Client: The target is a bacterial nuclear transport factor 2 family protein: MDLRELEAIKRLKYQYLRCLDQKRWEEIATCFTEDATCSYSGGRYAFSGRAAIVDFLRKAMGAPSFHSSHRVHHPEIDFTSPTSAVGVWALEDVVIETRAQITIRGAAWYRDEYVKQDGVWRIRSTGYERTYEEHESRKDRPGLRLTASAWEKVD
My starting design is an 88-residue minibinder: GEEEEEDEFLSEIRELLSPFFPEDEVEEMLESFEEYLESDDDDDDEDDDDDLADFLLELLPKNPEAALVFIILFNLFEEYREYRRRRR

Computed backbone of the complex, before any changes:
Amino acid sequence: MDLRELEAIKRLKYQYLRCLDQKRWEEIATCFTEDATCSYSGGRYAFSGRAAIVDFLRKAMGAPSFHSSHRVHHPEIDFTSPTSAVGVWALEDVVIETRAQITIRGAAWYRDEYVKQDGVWRIRSTGYERTYEEHESRKDRPGLRLTASAWEKVD
Amino acid sequence: GEEEEEDEFLSEIRELLSPFFPEDEVEEMLESFEEYLESDDDDDDEDDDDDLADFLLELLPKNPEAALVFIILFNLFEEYREYRRRRR
Repeated sequence: MDLRELEAIKRLKYQYLRCLDQKRWEEIATCFTEDATCSYSGGRYAFSGRAAIVDFLRKAMGAPSFHSSHRVHHPEIDFTSPTSAVGVWALEDVVIETRAQITIRGAAWYRDEYVKQDGVWRIRSTGYERTYEEHESRKDRPGLRLTASAWEKVD
Repeated sequence: GEEEEEDEFLSEIRELLSPFFPEDEVEEMLESFEEYLESDDDDDDEDDDDDLADFLLELLPKNPEAALVFIILFNLFEEYREYRRRRR
């Protein structure tokens, strides 16, 4: 196992998640192969093609009222060839949507496939399955306030 | 025109929901949403976004793995509600 290739795959995953939370849609596209796929809810919700994936993510997460933090841990990464690998990652995430006045928290497991193209590792397939997910209405907590946001003015 | 734009909204909502629900349940959800809009249109309450979120939370509790679907549905239904209000 080449430790430099392992760290390159980790860096790719970190970039993908940073781009999600920072709403960097042009940069996140560079993380994917052109024919990439993503899958959620056990494959029920799937997209094929880099453009479709980025469009879905932008529609889901692009509004200024949307705030997310995606944190991944303890990956298990296995090389299946000199230019291919699979990865499993623990995910914890928080979403705050201020128009809907909701907080969403949960845990999941990513299952990813990576390929190396022209010396660069890219995501060929990604997706996760939830272990649990919680929705909480912020309306029932009048003392809870979002006091800082990178995307919208807060009171 | 307007009917084509309405069909595009409804088609997008159906496409989003179809991986999670059978077609007959999706149509029941859309019918419930139309009834919600007709009731909401008679009310000048400025807190309509909060009411829509409550409606979707009641609609989705039986599929708690749908956080991304909830957010997309909220945004799409807001766009469709704005479209319907322009037609009033």
How does it sit?

Consultant: Every structure and binding effect here is a computed estimate, with nothing measured. The binder's fourth helix lays Ala67, Leu68, Phe70, Ile71 and Ile72 against a largely hydrophobic target surface including Tyr40, Phe56, Phe66 and Ile104. Around it, binder Asp49 and Glu78 form salt bridges with target Arg99, and binder Phe20 rests on target Tyr45.

Client: What does p.Glu78Ser do?

Consultant: Predicted affinity increases, making this the baseline. Binder position 78 trades its salt bridge and packing with target Arg99 for a hydrogen bond. A small polar group apparently suffices, perhaps because binder Asp49 already offers that arginine a charge partner.

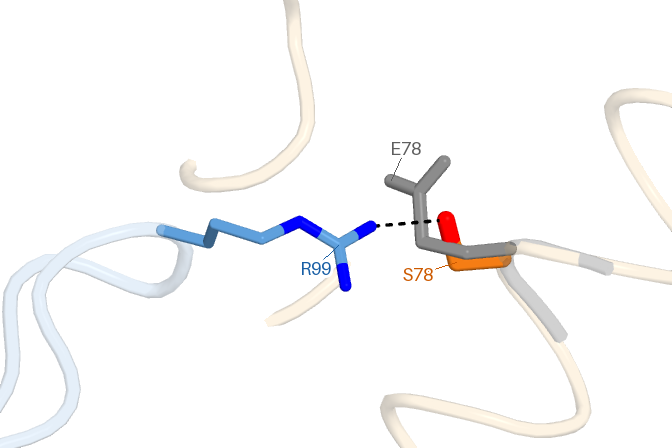
The p.Glu78Ser change beside target Arg99, with the old side chain gray, the new one orange and target residues blue. Only one of the repeated predictions is pictured each time, with dashes for its possible hydrogen bonds; a bond that most other predictions lack is treated as absent in the text.

Client: And p.Pro19Tyr with p.Ile72Phe?

Consultant: This variant is predicted to bind more tightly, so both carry forward. Binder Phe72 keeps isoleucine's contacts with target Phe56 and Ala60 and also reaches Lys59. Binder Tyr19 gives up proline's packing on target Arg44 and Tyr45. The larger ring at 72 plausibly covers more surface, but neither change is tested alone.

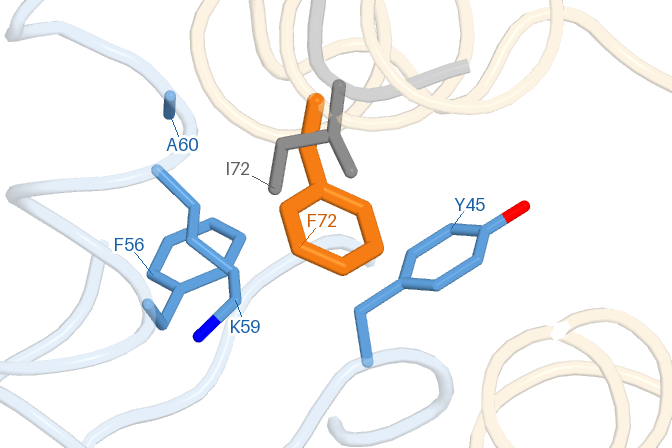
The p.Ile72Phe change with target Tyr45, Phe56, Lys59 and Ala60.

Client: How about p.Asp49Thr with p.Val69Leu?

Consultant: It scores far below the baseline. Binder Thr49 replaces the salt bridge to target Arg99 with a hydrogen bond to its backbone. Binder Val69 touches target Tyr40, Tyr45 and Phe56, whereas leucine keeps only Tyr45. Lost charge pairing or poorer shape could be responsible.

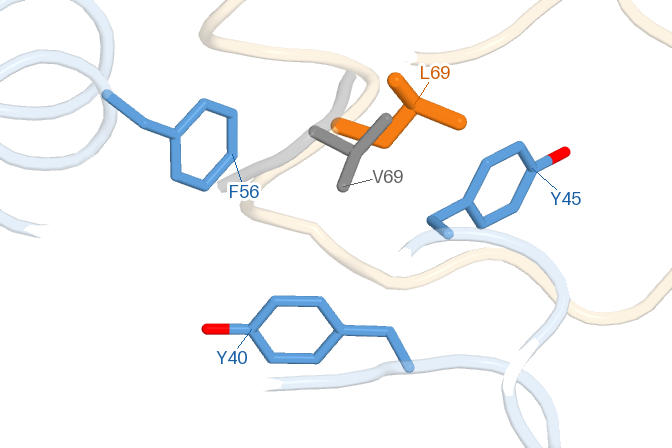
The p.Val69Leu change among target Tyr40, Tyr45 and Phe56.

Client: What about p.Pro61Ala with p.Phe74Tyr?

Consultant: Predicted affinity decreases sharply. Binder position 61 has little target contact either way, and Tyr74 lies against target Arg99 and Ala100 as phenylalanine does. Binder Ala66 loses its backbone hydrogen bond to target Glu133, but the contacts don't explain so large a drop.

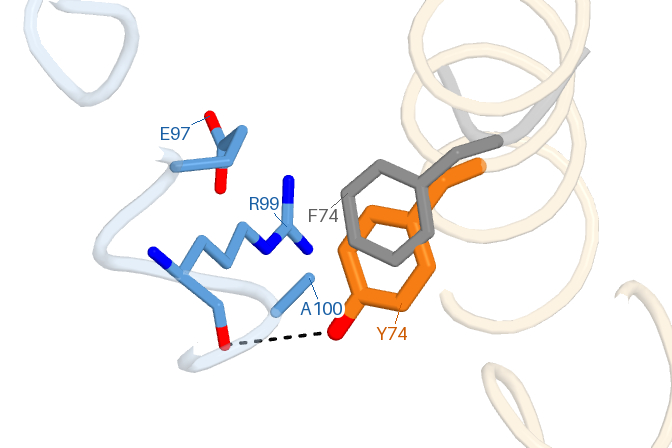
The p.Phe74Tyr change near target Glu97, Arg99 and Ala100.

Client: Suppose we combine p.Val69Ser and p.Phe74Met?

Consultant: Expect a much weaker binder, with no reliable predicted placement. Serine would put a hydroxyl where binder Val69 meets aromatic target rings, while methionine removes the ring resting on target Arg99 and Ala100. Either might hurt.

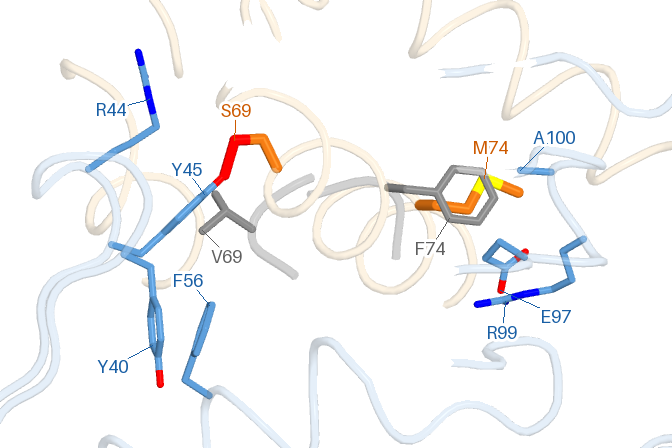
The p.Val69Ser and p.Phe74Met changes with target Tyr40, Tyr45, Phe56, Arg99 and Ala100.

Client: And p.Glu65Leu, p.Phe70Leu and p.Phe74Leu together?

Consultant: The variant scores below the baseline. Binder position 65 moves from target Arg130 to Tyr45. The binder's phenylalanines cover target Ile102 and His135 from position 70, and Arg99 and Ala100 from 74; their replacements only graze the target. Leucine may lack the reach, though the effects aren't separated.

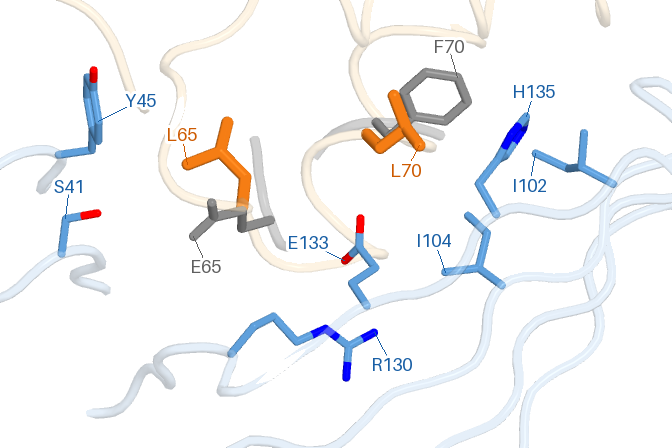
The p.Glu65Leu and p.Phe70Leu changes with target Tyr45, Ile102, Ile104, Arg130 and His135.

Client: What happens with p.Ile71Val?

Consultant: It is predicted to bind more weakly. The shorter side chain keeps target Phe66 but exchanges Glu97 for Ala60, and binder Val69 loses target Phe56. Isoleucine's extra carbon probably helps seat the helix.

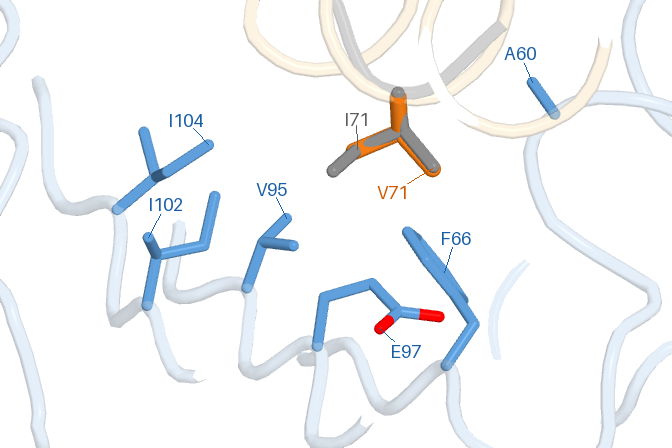
The p.Ile71Val change near target Ala60, Phe66 and Glu97.

Client: And p.Phe70His?

Consultant: Predicted affinity decreases. The binder's histidine still touches target His135 but loses Ile102. Like the leucine result, this suggests the spot prefers a large, nonpolar ring.

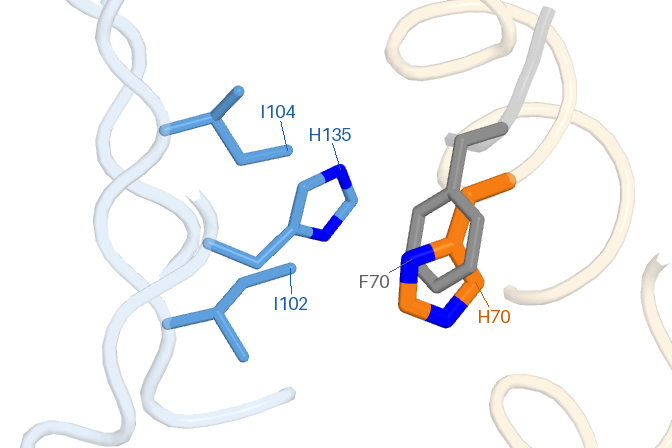
The p.Phe70His change beside target Ile102, Ile104 and His135.

Client: How does p.Leu68Phe fare?

Consultant: It is expected to be a weaker binder. Binder Leu68 nestles against target Phe56, Met61 and Phe66. Phenylalanine keeps Phe56 but swaps the others for Tyr40 and Tyr128, while binder Pro64, Glu65 and Ala67 lose contacts. A rigid ring may displace its neighbors.

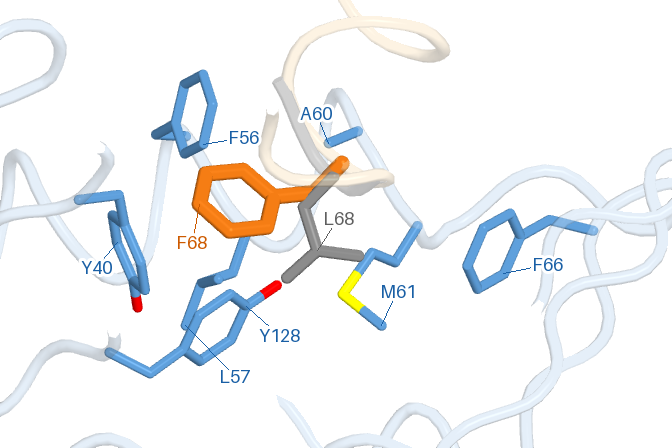
The p.Leu68Phe change among target Tyr40, Phe56, Met61, Phe66 and Tyr128.

Client: What of p.Pro61Ala with p.Asn63Asp?

Consultant: That scores below the baseline. Binder Asp63 gains a salt bridge to target Arg44 and a hydrogen bond to Tyr45, but abandons asparagine's hydrogen bond to target Glu133, which would repel an acid. Binder Ala61 makes no lasting contact, though removing proline could loosen the loop.

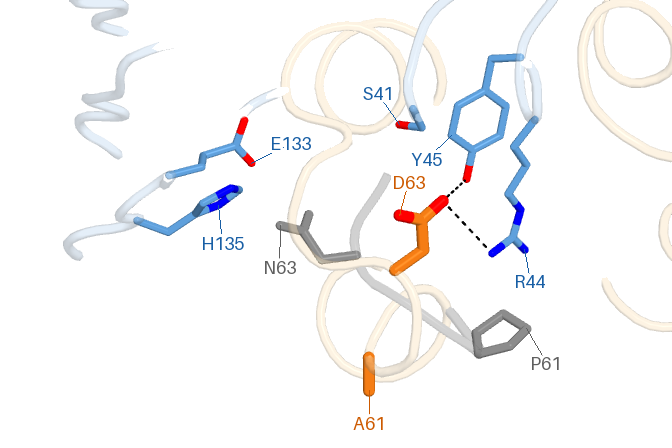
The p.Asn63Asp and p.Pro61Ala changes near target Arg44, Tyr45 and Glu133.

Client: And p.Lys62Leu with p.Phe72Ile?

Consultant: Predicted binding is far weaker, and the binder shifts position. Its Ile72 no longer reaches target Lys59, and Leu62 loses lysine's faint contact with target Arg44 and Tyr45. This fits a preference for phenylalanine at 72 without isolating it.

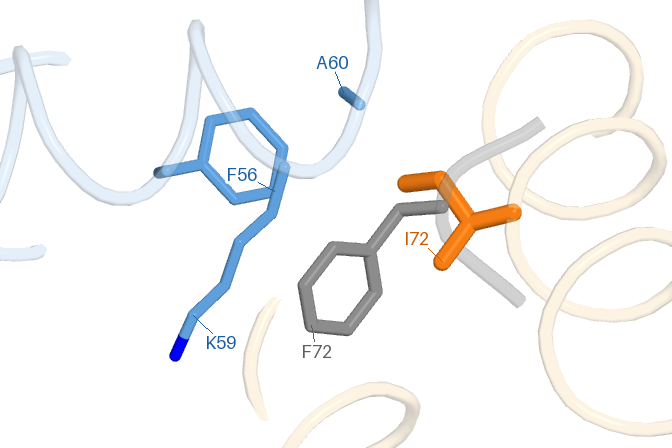
The p.Phe72Ile change beside target Phe56, Lys59 and Ala60.

Client: What about p.Leu68Lys with p.Phe74Met?

Consultant: It scores far below the baseline and yields no trustworthy binding arrangement. Lysine would bring charge among target Phe56, Met61 and Phe66, which is probably costly. However, binder Met74 also appears in the earlier variant that cannot be placed, so the cause stays uncertain.

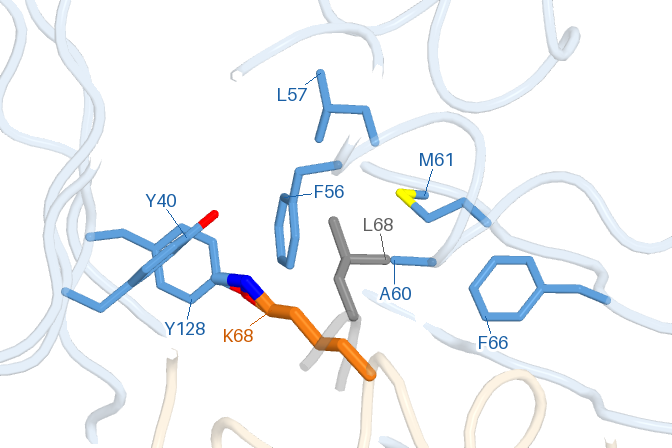
The p.Leu68Lys change among target Phe56, Met61 and Phe66.

Client: And p.Leu68Met?

Consultant: Predicted affinity increases, and this becomes the baseline. Binder Met68 retains target Phe56 and Met61 while releasing Phe66, and binder Phe70 gains target Ile104. Flexible and uncharged, methionine may adapt to this pocket better than branched leucine, rigid phenylalanine or charged lysine.

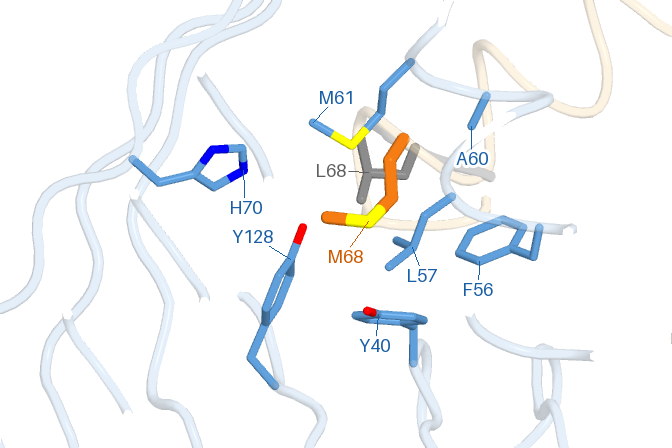
The p.Leu68Met change with target Tyr40, Phe56 and Met61.

Client: How do p.Phe21Gln, p.Ala66Lys and p.Asn75Asp do together?

Consultant: The variant is expected to be a far weaker binder, without a dependable pose. In the baseline, binder Phe21 touches target Tyr45, binder Ala66 tucks against target Tyr40 and Tyr128, and binder Asn75 hydrogen-bonds to target Lys59's backbone. Lysine could crowd the alanine's space, but any of these changes might matter.

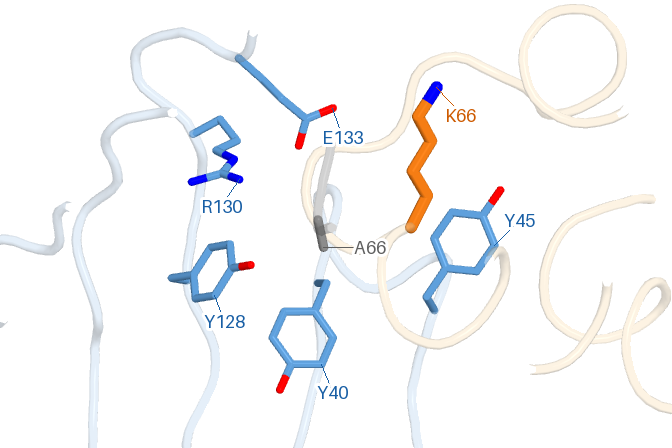
The p.Ala66Lys change, overlaid on the baseline's pose, near target Tyr40, Tyr128 and Glu133.

Client: What about p.Ala53Lys with p.Glu65Ala?

Consultant: Predicted affinity falls steeply. Binder Lys53 hydrogen-bonds to the backbone of target Ala100, which alanine only brushes, yet binder Asp49 loses its salt bridge to target Arg99. Binder position 65 leaves target Arg130 for Tyr45, escaping a nearby like charge at target Glu129. These gains seemingly cannot offset the losses.

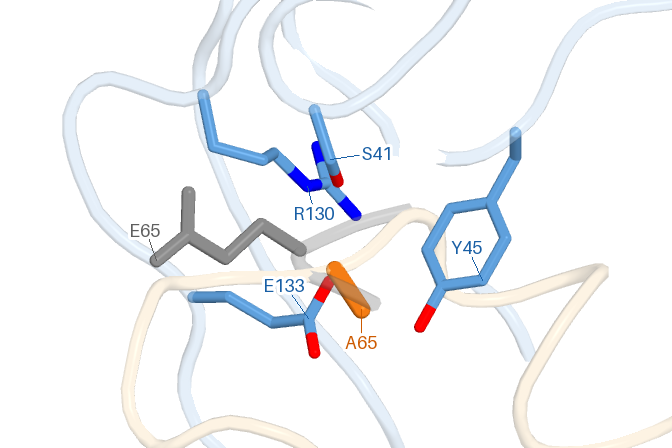
The p.Glu65Ala change near target Tyr45 and Arg130.

Client: And p.Tyr19Gly, p.Asp50Glu and p.Ala67Pro?

Consultant: This variant is predicted to bind more tightly, and all are kept. Binder Pro67 preserves alanine's packing on target Val95 and Ile104 and adds Arg130; proline also suits the start of a helix. Binder Glu50 maintains the salt bridge to target Lys139, and Gly19, like tyrosine, just skims target Arg44. No change can be credited individually.

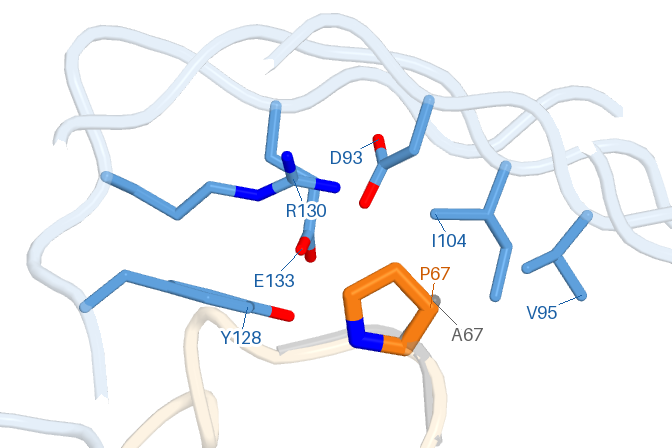
The p.Ala67Pro change with target Val95, Ile104 and Arg130.

Client: Which design is best overall?

Consultant: That last one, which scores far above the start and has a confidently predicted interface. It carries p.Pro19Gly, p.Asp50Glu, p.Ala67Pro, p.Leu68Met, p.Ile72Phe and p.Glu78Ser.
Its sequence is: GEEEEEDEFLSEIRELLSGFFPEDEVEEMLESFEEYLESDDDDDDEDDDEDLADFLLELLPKNPEAPMVFIFLFNLFSEYREYRRRRR

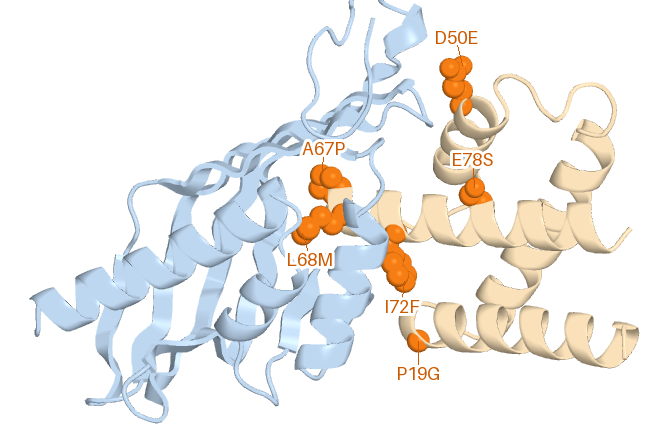
The final complex, with the target pale blue, the binder pale orange and side chains differing from the start as orange spheres.

Client: So what does this target want?

Consultant: The predictions favor a closely fitted hydrophobic stretch on the binder: flexible Met68 against target Tyr40 and Met61, aromatic Phe70 against target Ile102 and His135, and full-length Ile71 against target Phe66. With less certainty, since they are only changed in combination, they favor small Ala66, Pro67, compact Val69, and phenylalanines at 72 and 74. At the rim, they support binder acids at 49 and 50 facing target Arg99 and Lys139, with serine at 78. They argue against shortening Ile71, adding polarity or charge to the hydrophobic stretch, putting a rigid ring at 68, or gaining a salt bridge at the expense of neighboring contacts.